# Fitting a two-helix minibinder to a schistosome phosphatase

What does this target offer a binder? The surface covered here is mostly greasy, with a few charged and polar side chains among the oily ones. It belongs to a protein-tyrosine-phosphatase from Schistosoma haematobium, possibly one domain of it, and the binder is a 64-residue minibinder. Structures and changes in binding alike are a computer model's predictions, not observations.

Target sequence: MDEIIPGLWLGPMPFAENISVLKRNGIMSILTLDILPLDCNVFKGFNMKFLYLRDEPSQDLLEILEDALSFIDESIKNNSNILVHCAMGVSRSASVVIAYLMRRNHLSYEEAYNIVSTKRSIL

Starting binder: NEPSEAELRAMHAAFREALKLLMEKYGGDFPEGDQKMLLAHLDKFFEAYLVRLRPIRAARRAAQ

Backbone model:
């Protein structure tokens, strides 16, 4: 997993053995963009948000994406470092992070993409 | 339980449309050219994912 900007991390699905690494990096929030949530008993104590991506109409997914961007912003503002991940392809989690950077930091697509691709190979 | 390619394309189309609607709704933060680039990025990576997925699934079927 890689820190894209201070407090915002992008990475693969975490496992139980990753909990100590998450905590050492100050990560207390996890955003999951997947068809399955993380096990809440394994990740007890984290502020978790699960965005279910299967069989959802686009208008409902719009509200989910709005909630995702708000969750990222609130986590960073509260000094709760956040991991954003998805298990099925990296493009959805990366596209949400790029959209967040464009909106929050007033970046062009190219500027936001360069920040993400410098820290993590998306291809 | 594993999604078919048709289902993966439907999920991608729905997510793509939702991302497009988000950027249109907040258009002051997402100039039209930048919106097109982000959507093209999403489409490119989805197709790359399918290209990688097909031989994996074919190998599984051949091993059965």
């Amino acid at each position: 997993m890689d820190e894209i900007i201070p407090g915002l991390w992008l990475g693969p699905m975490p496992f139980a053995e990753n909990i100590s690494v998450l905590k050492r990096n100050g990560i207390m929030s996890i955003l999951t963009l997947d068809i399955l949530p993380l096990d809440c008993n394994v990740f007890k104590g984290f502020n978790m948000k699960f965005l279910y991506l299967r069989d959802e109409p686009s208008q409902d997914l719009l509200e989910i994406l709005e909630d995702a961007l708000s969750f990222i912003d609130e986590s960073i503002k509260n000094n709760s470092n956040i991991l954003v991940h998805c298990a099925m392809g990296v493009s959805r989690s990366a596209s949400v992070v790029i959209a967040y950077l464009m909106r929050r930091n007033h970046l062009s697509y190219e500027e936001a993409y360069n920040i993400v691709s410098t820290k993590r190979s998306i291809l | 339980n594993e999604p078919s390619e048709a289902e993966l394309r439907a999920m991608h189309a729905a997510f793509r449309e939702a991302l497009k609607l988000l950027m249109e709704k907040y258009g002051g933060d997402f100039p039209e050219g930048d919106q097109k680039m982000l959507l093209a990025h999403l489409d490119k990576f989805f197709e790359a994912y399918l290209v990688r997925l097909r031989p994996i699934r074919a190998a599984r079927r051949a091993a059965q």

Where do the two meet? In the starting model, the binder's helix 1 lies against target residues L61, L62, L65, E66 and L69. Its helix 2 faces S91, S95, I98, Y109 and Y113, and the loop between the helices reaches M102 and R103. Each round applies its swaps to the running best, the top-ranked design so far, and they are carried forward only if the new design ranks higher.

## F15→L, L38→H and F45→M

What happens when F15→L on helix 1 joins L38→H and F45→M on helix 2? Predicted affinity is much lower, so the starting design remains the running best. There, the binder's F15 packs on the target's L65 and R92, L38 on S95, I98 and Y109, and F45 on S91, I122 and L123. The model cannot place the variant reliably, so its new contacts are unknown. Polar histidine in a greasy spot may be part of the cost, but the swaps are not separated.

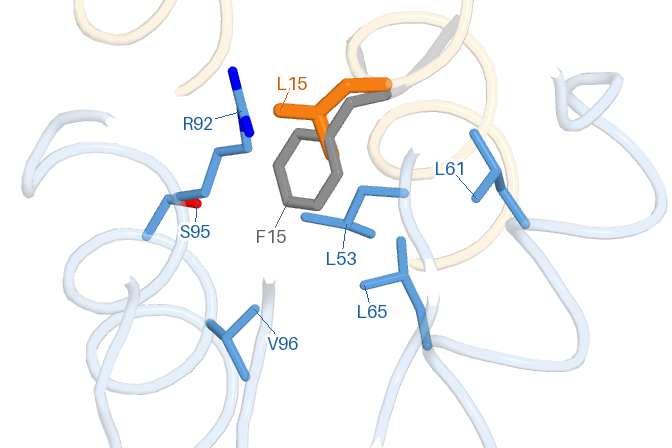
F15→L laid onto the earlier design's pose, near target residues L65, R92 and V96, with the old side chain gray, the new one orange and the target's residues blue. Here and below, any dashes link polar atoms that lie close in one sampled model; the description keeps to bonds found in a majority of the models.

## F30→Q and L42→I

How does the complex respond to F30→Q in the loop and L42→I on helix 2? The pair is predicted to destabilize it strongly, and the running best stands. F30 packs on the target's A99, M102 and R103; Q30 instead hydrogen-bonds to the backbone of L107. L42 rests on S91, while I42 only grazes S95. Losing a greasy ring at position 30 probably costs packing.

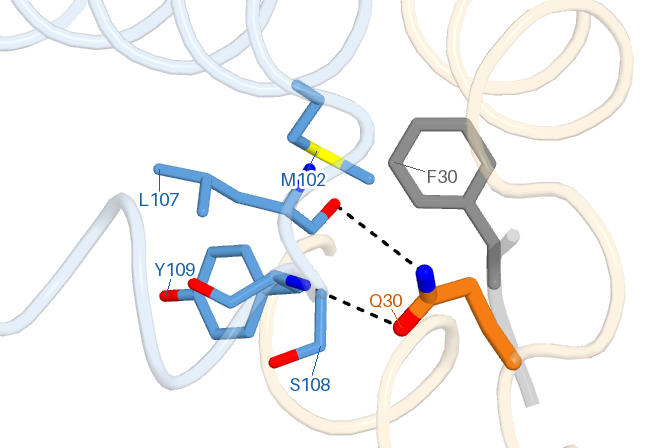
F30→Q, with the old binder laid onto the new pose, near target residues M102, L107 and Y109.

## D34→N and M37→E

Do D34→N and M37→E, both on helix 2, help or hurt? Predicted affinity is lower, and neither swap is kept. D34 touches the target's M102, S108 and Y109, but N34 keeps only Y109. Position 37 packs on Y109 before and after. The binder's N1 also loses its backbone hydrogen bond to R54. Placing a charge where greasy M37 met an aromatic ring may contribute.

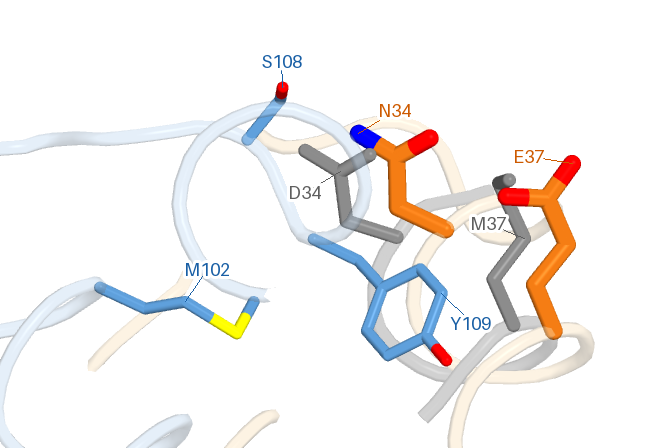
D34→N and M37→E beside target residues M102, S108 and Y109.

## P3→D and F15→K

Can the first loop take P3→D while helix 1 takes F15→K? Together they are predicted to destabilize the complex strongly, leaving the running best unchanged. P3 packs on the target's M88, and F15 on L65 and R92. No trustworthy pose emerges for the variant, so what replaces those contacts is unclear. Lysine lacks the ring and brings a positive charge near R92, which is also positive; that is a likely handicap.

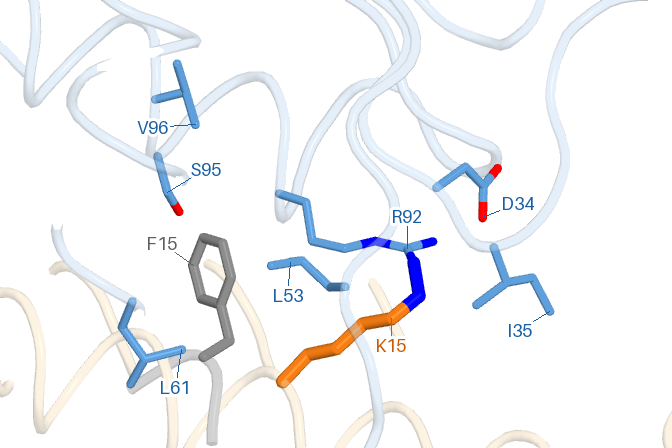
F15→K near target residues L53, L61, R92 and V96.

## A18→Q and L21→T

What do A18→Q and L21→T do to helix 1? Predicted affinity drops a long way, and the running best is kept. A18 sits against the target's S58 and L61, and L21 against L62. The variant's own contacts cannot be read, because its predicted placement is too uncertain. Glutamine is much larger than alanine, so crowding at position 18 is a reasonable guess.

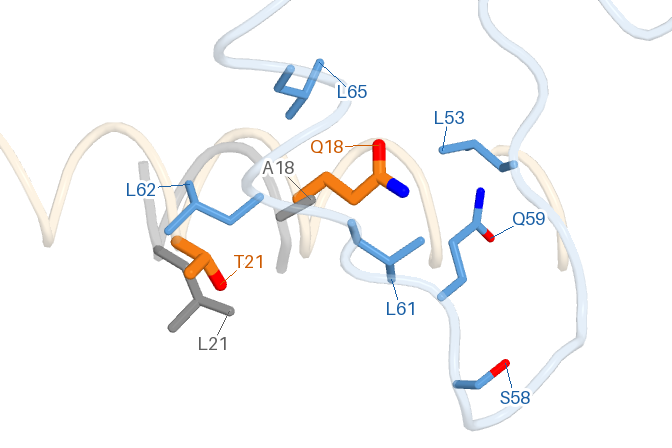
A18→Q and L21→T near target residues S58, L61, L62 and L65.

## E17→Q, L38→Y and H41→F

How do E17→Q on helix 1 and L38→Y with H41→F on helix 2 fare as a set? Much lower predicted affinity is the answer, and none is carried forward. Q17 keeps E17's contact with the target's S58. Y38 still packs on I98 and Y109, and exchanges packing on S95 for a hydrogen bond to its backbone. F41 gains I98 but gives up H41's hydrogen bond to Y109 and its contact with I122. These modest changes do not explain so large a drop.

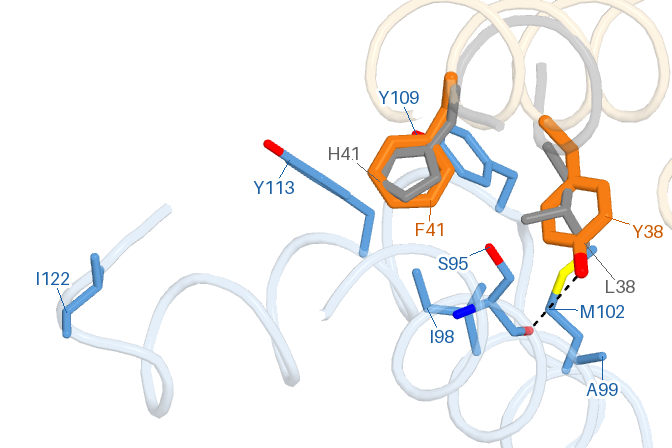
L38→Y and H41→F near target residues S95, I98, Y109 and Y113.

## P3→R and D29→E

Is P3→R in the first loop, with D29→E in the loop between the helices, an improvement? No: predicted affinity is lower, and the running best holds. P3's contact with the target's M88 gives way to R3 packing on I35. E29 preserves D29's packing and salt bridge with R103. Elsewhere, the binder's E7 loses its salt bridge with R54, and that lost attraction between opposite charges may matter.

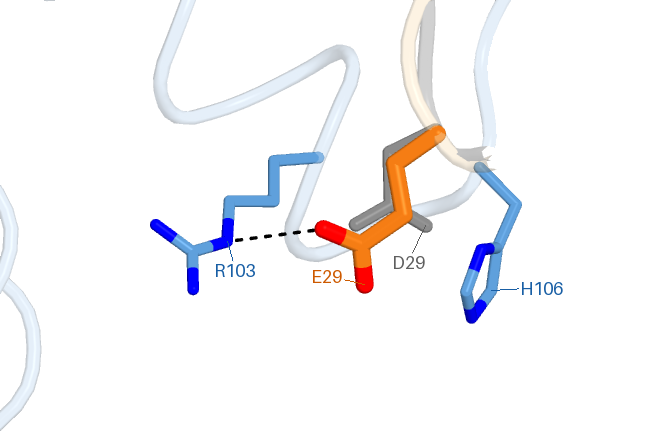
D29→E near target residues R103 and H106.

## A18→I and D34→F

What if A18→I on helix 1 is paired with D34→F on helix 2? The pair is predicted to destabilize the complex strongly, so both are dropped. A18 touches the target's S58 and L61; D34 touches M102, S108 and Y109. The new arrangement is too uncertain to describe. Isoleucine, like glutamine before it, is bulkier than alanine, which again hints at tight space around position 18.

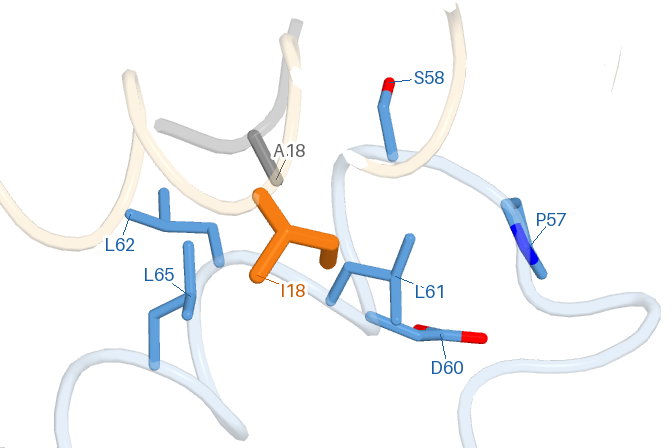
A18→I laid onto the earlier design's pose, near target residues S58, L61, L62 and L65.

## D29→T, F30→M and L38→K

Where do D29→T and F30→M in the loop, plus L38→K on helix 2, leave the design? Far below the running best in predicted affinity, so nothing changes hands. D29 packs on and salt-bridges the target's R103, F30 packs on A99, M102 and R103, and L38 on S95, I98 and Y109. The variant yields no dependable contacts. A charged lysine among partly greasy neighbors is one probable cost.

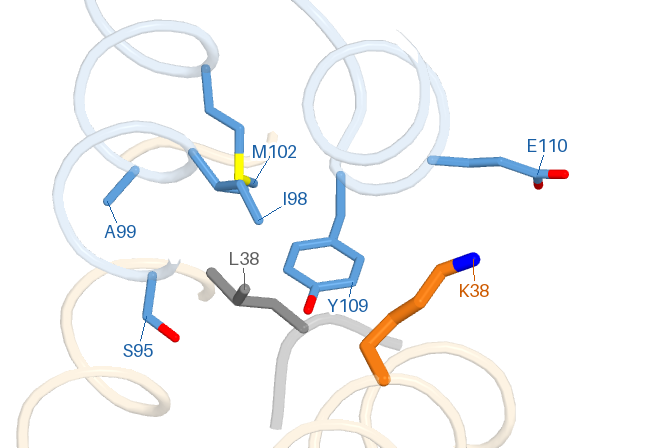
L38→K near target residues S95, I98, M102 and Y109.

## L21→Q and L42→F

Does the complex gain from L21→Q on helix 1 and L42→F on helix 2? It does: predicted affinity is higher, and both swaps enter the running best. Q21 keeps L21's packing on the target's L62. F42 retains L42's contact with S91 and adds R92. The larger aromatic side chain may simply cover more surface, although L38 loses contact with S95 and I98 in this model.

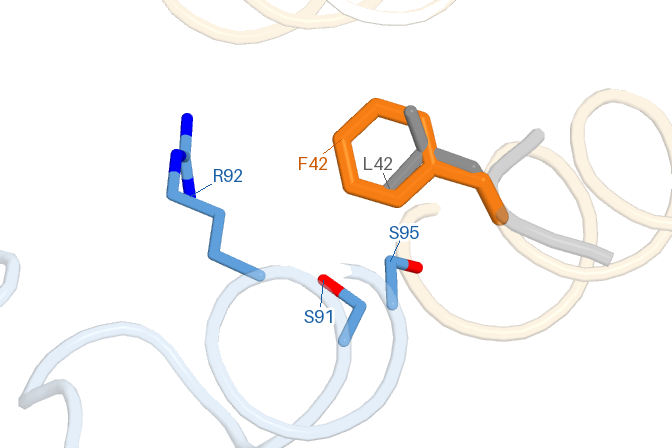
L42→F near target residues S91, R92 and S95.

## A14→R and H41→F

What follows from A14→R on helix 1 and H41→F on helix 2? The pair is predicted to stabilize the complex, and the running best now carries both. A14 has only glancing contacts, whereas R14 packs on the target's L61 and forms a salt bridge with D55. H41 hydrogen-bonds to Y109 and packs on it and Y113; F41 keeps that packing and adds A94, I98 and L123. Phenylalanine's greasy ring probably suits these neighbors, though the gain belongs to the pair.

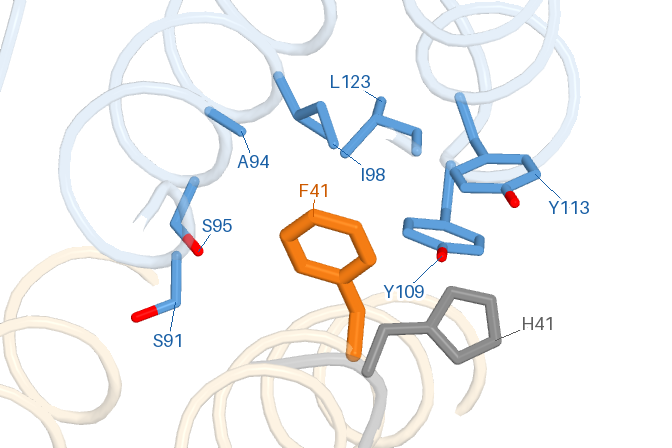
H41→F near target residues A94, I98, Y109, Y113 and L123.

## R14→A, L22→F and F45→M

Does undoing the arginine with R14→A, alongside L22→F on helix 1 and F45→M on helix 2, move the prediction? Hardly: predicted affinity is about level, and the running best stays put. A14 loses the salt bridge with the target's D55. F22 keeps L22's packing on L62 and L69 and adds L65, E66 and R103. M45 keeps S91 and L123 but leaves V90. Extra aromatic packing may offset the lost charge pairing.

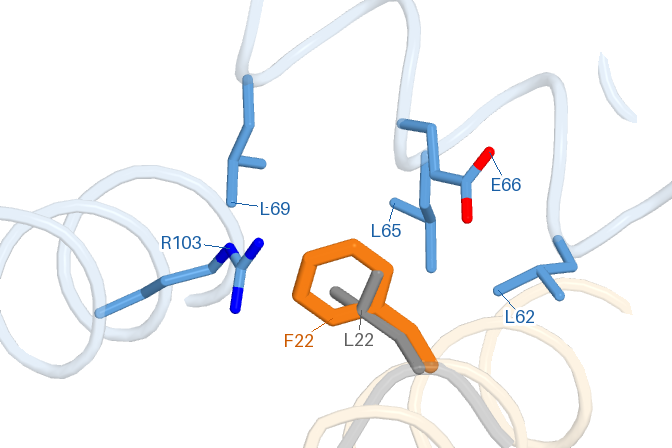
L22→F near target residues L62, L65, E66, L69 and R103.

## L22→Y, D29→A and F45→M

And with R14 still in place, what do L22→Y, D29→A and F45→M bring? Predicted affinity is higher, and this trio joins the running best. Y22 packs on the target's L62, L65, E66, L69 and R103, and also hydrogen-bonds to R103. A29 still packs on R103 but loses D29's salt bridge; M45 keeps S91 and L123. Tyrosine's mix of ring and polar group plausibly suits this spot, but the swaps are not isolated.

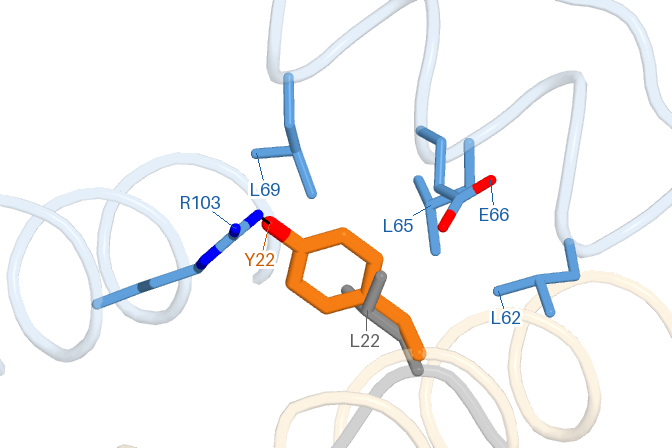
L22→Y near target residues L62, L65, E66, L69 and R103.

## R14→Y, F15→L and Y22→H

Can helix 1 absorb R14→Y, F15→L and Y22→H at once? Predicted affinity is lower, so the running best is unchanged. Y14 swaps R14's hydrogen bond to the target's L53 backbone for one to Q59, and adds packing on L61 and I64. L15 keeps L53 and R92 but loses F15's contacts with L51 and V96. H22 still hydrogen-bonds to R103, yet loses L62, E66 and L69. Reduced packing from the smaller side chains at 15 and 22 may outweigh the gains at 14.

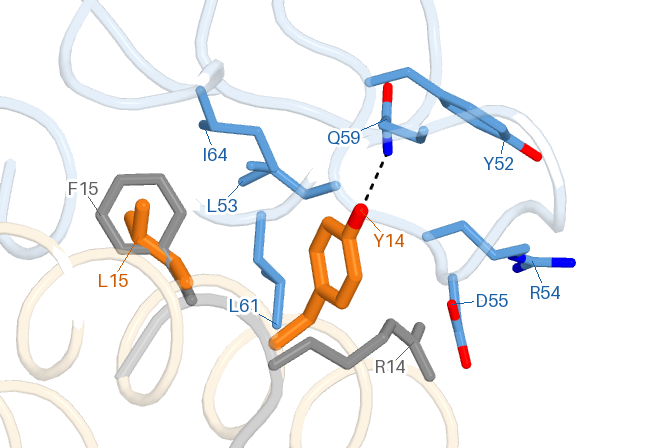
R14→Y and F15→L near target residues L53, D55, Q59, L61 and I64.

## F41→H and M45→F

What comes of F41→H and M45→F, which restore two starting residues on helix 2? The reversal is predicted to destabilize the complex, and the running best keeps F41 and M45. H41 holds on to the target's Y109 and Y113 but loses A94, I98 and L123. F45 keeps S91 and loses L123. Histidine's greater polarity is a likely drawback beside those greasy residues.

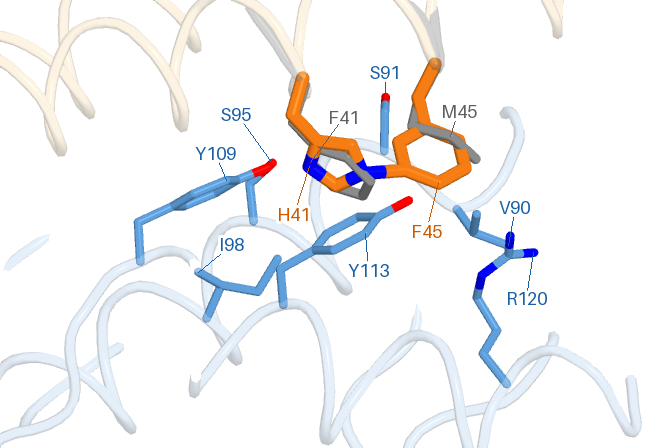
F41→H and M45→F near target residues S91, I98, Y109 and Y113.

## E17→Q, Y22→R and R52→Q

How does the design take E17→Q and Y22→R on helix 1, with R52→Q on helix 2? Predicted affinity is much lower, and all three are set aside. E17 packs on the target's L61, Y22 spans L62 to L69 and reaches R103, and R52 has no lasting contact. The variant's pose is unreliable, so its contacts stay unknown. Arginine at 22 would bring a positive charge near R103's own, a plausible source of repulsion.

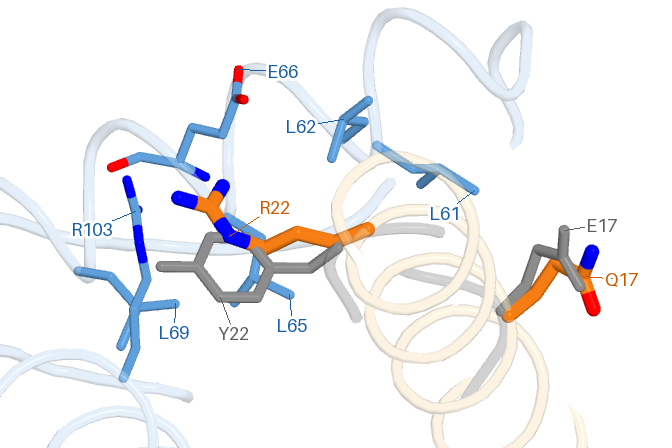
Y22→R and E17→Q laid onto the earlier design's pose, near target residues L61, L62, L65, E66 and R103.

## The design that remains

Which design ends on top? It is the running best that carries R14, Q21, Y22, A29, F41, F42 and M45, and its predicted affinity is much higher than the starting design's.

Final binder: NEPSEAELRAMHARFREALKQYMEKYGGAFPEGDQKMLLAFFDKMFEAYLVRLRPIRAARRAAQ

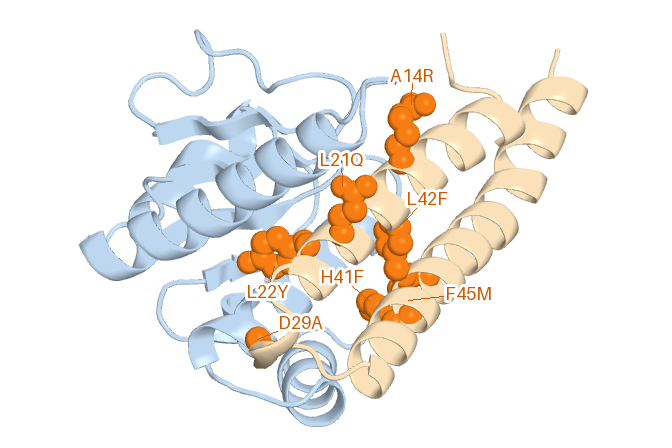
The whole final complex, with the target pale blue, the binder pale orange and the side chains that differ from the start shown as orange spheres.

## What this target wants from a binder

Which positions carry the interface? On helix 1, the predictions favor a large aromatic at 15, against the target's L51, L53, R92 and V96; sets with leucine or lysine there all fall. They favor a small residue at 18, and tyrosine at 22, where it can pack along L62 to L69 and hydrogen-bond to R103. Phenylalanine at 22 comes out level in its set, while histidine and arginine appear in weaker ones.

What about the loop and helix 2? Phenylalanine at 30 and leucine at 38 look worth keeping, since every set that replaces them falls sharply. Aromatics at 41 and 42 are favored in the final context, though F41 also appears in one losing set. An acid at 34 is favored too. Position 45 seems more forgiving, and the salt bridge from D29 to R103 does not appear essential.

What should be avoided? The predictions speak against added positive charge near R92 or R103, polar replacements at 38 and bulk at 18. R14 suits the area around L53 and D55, but a set with alanine there breaks even. Because every round combines swaps, these are leanings rather than proven single effects, and whether any of these designs really binds remains unknown.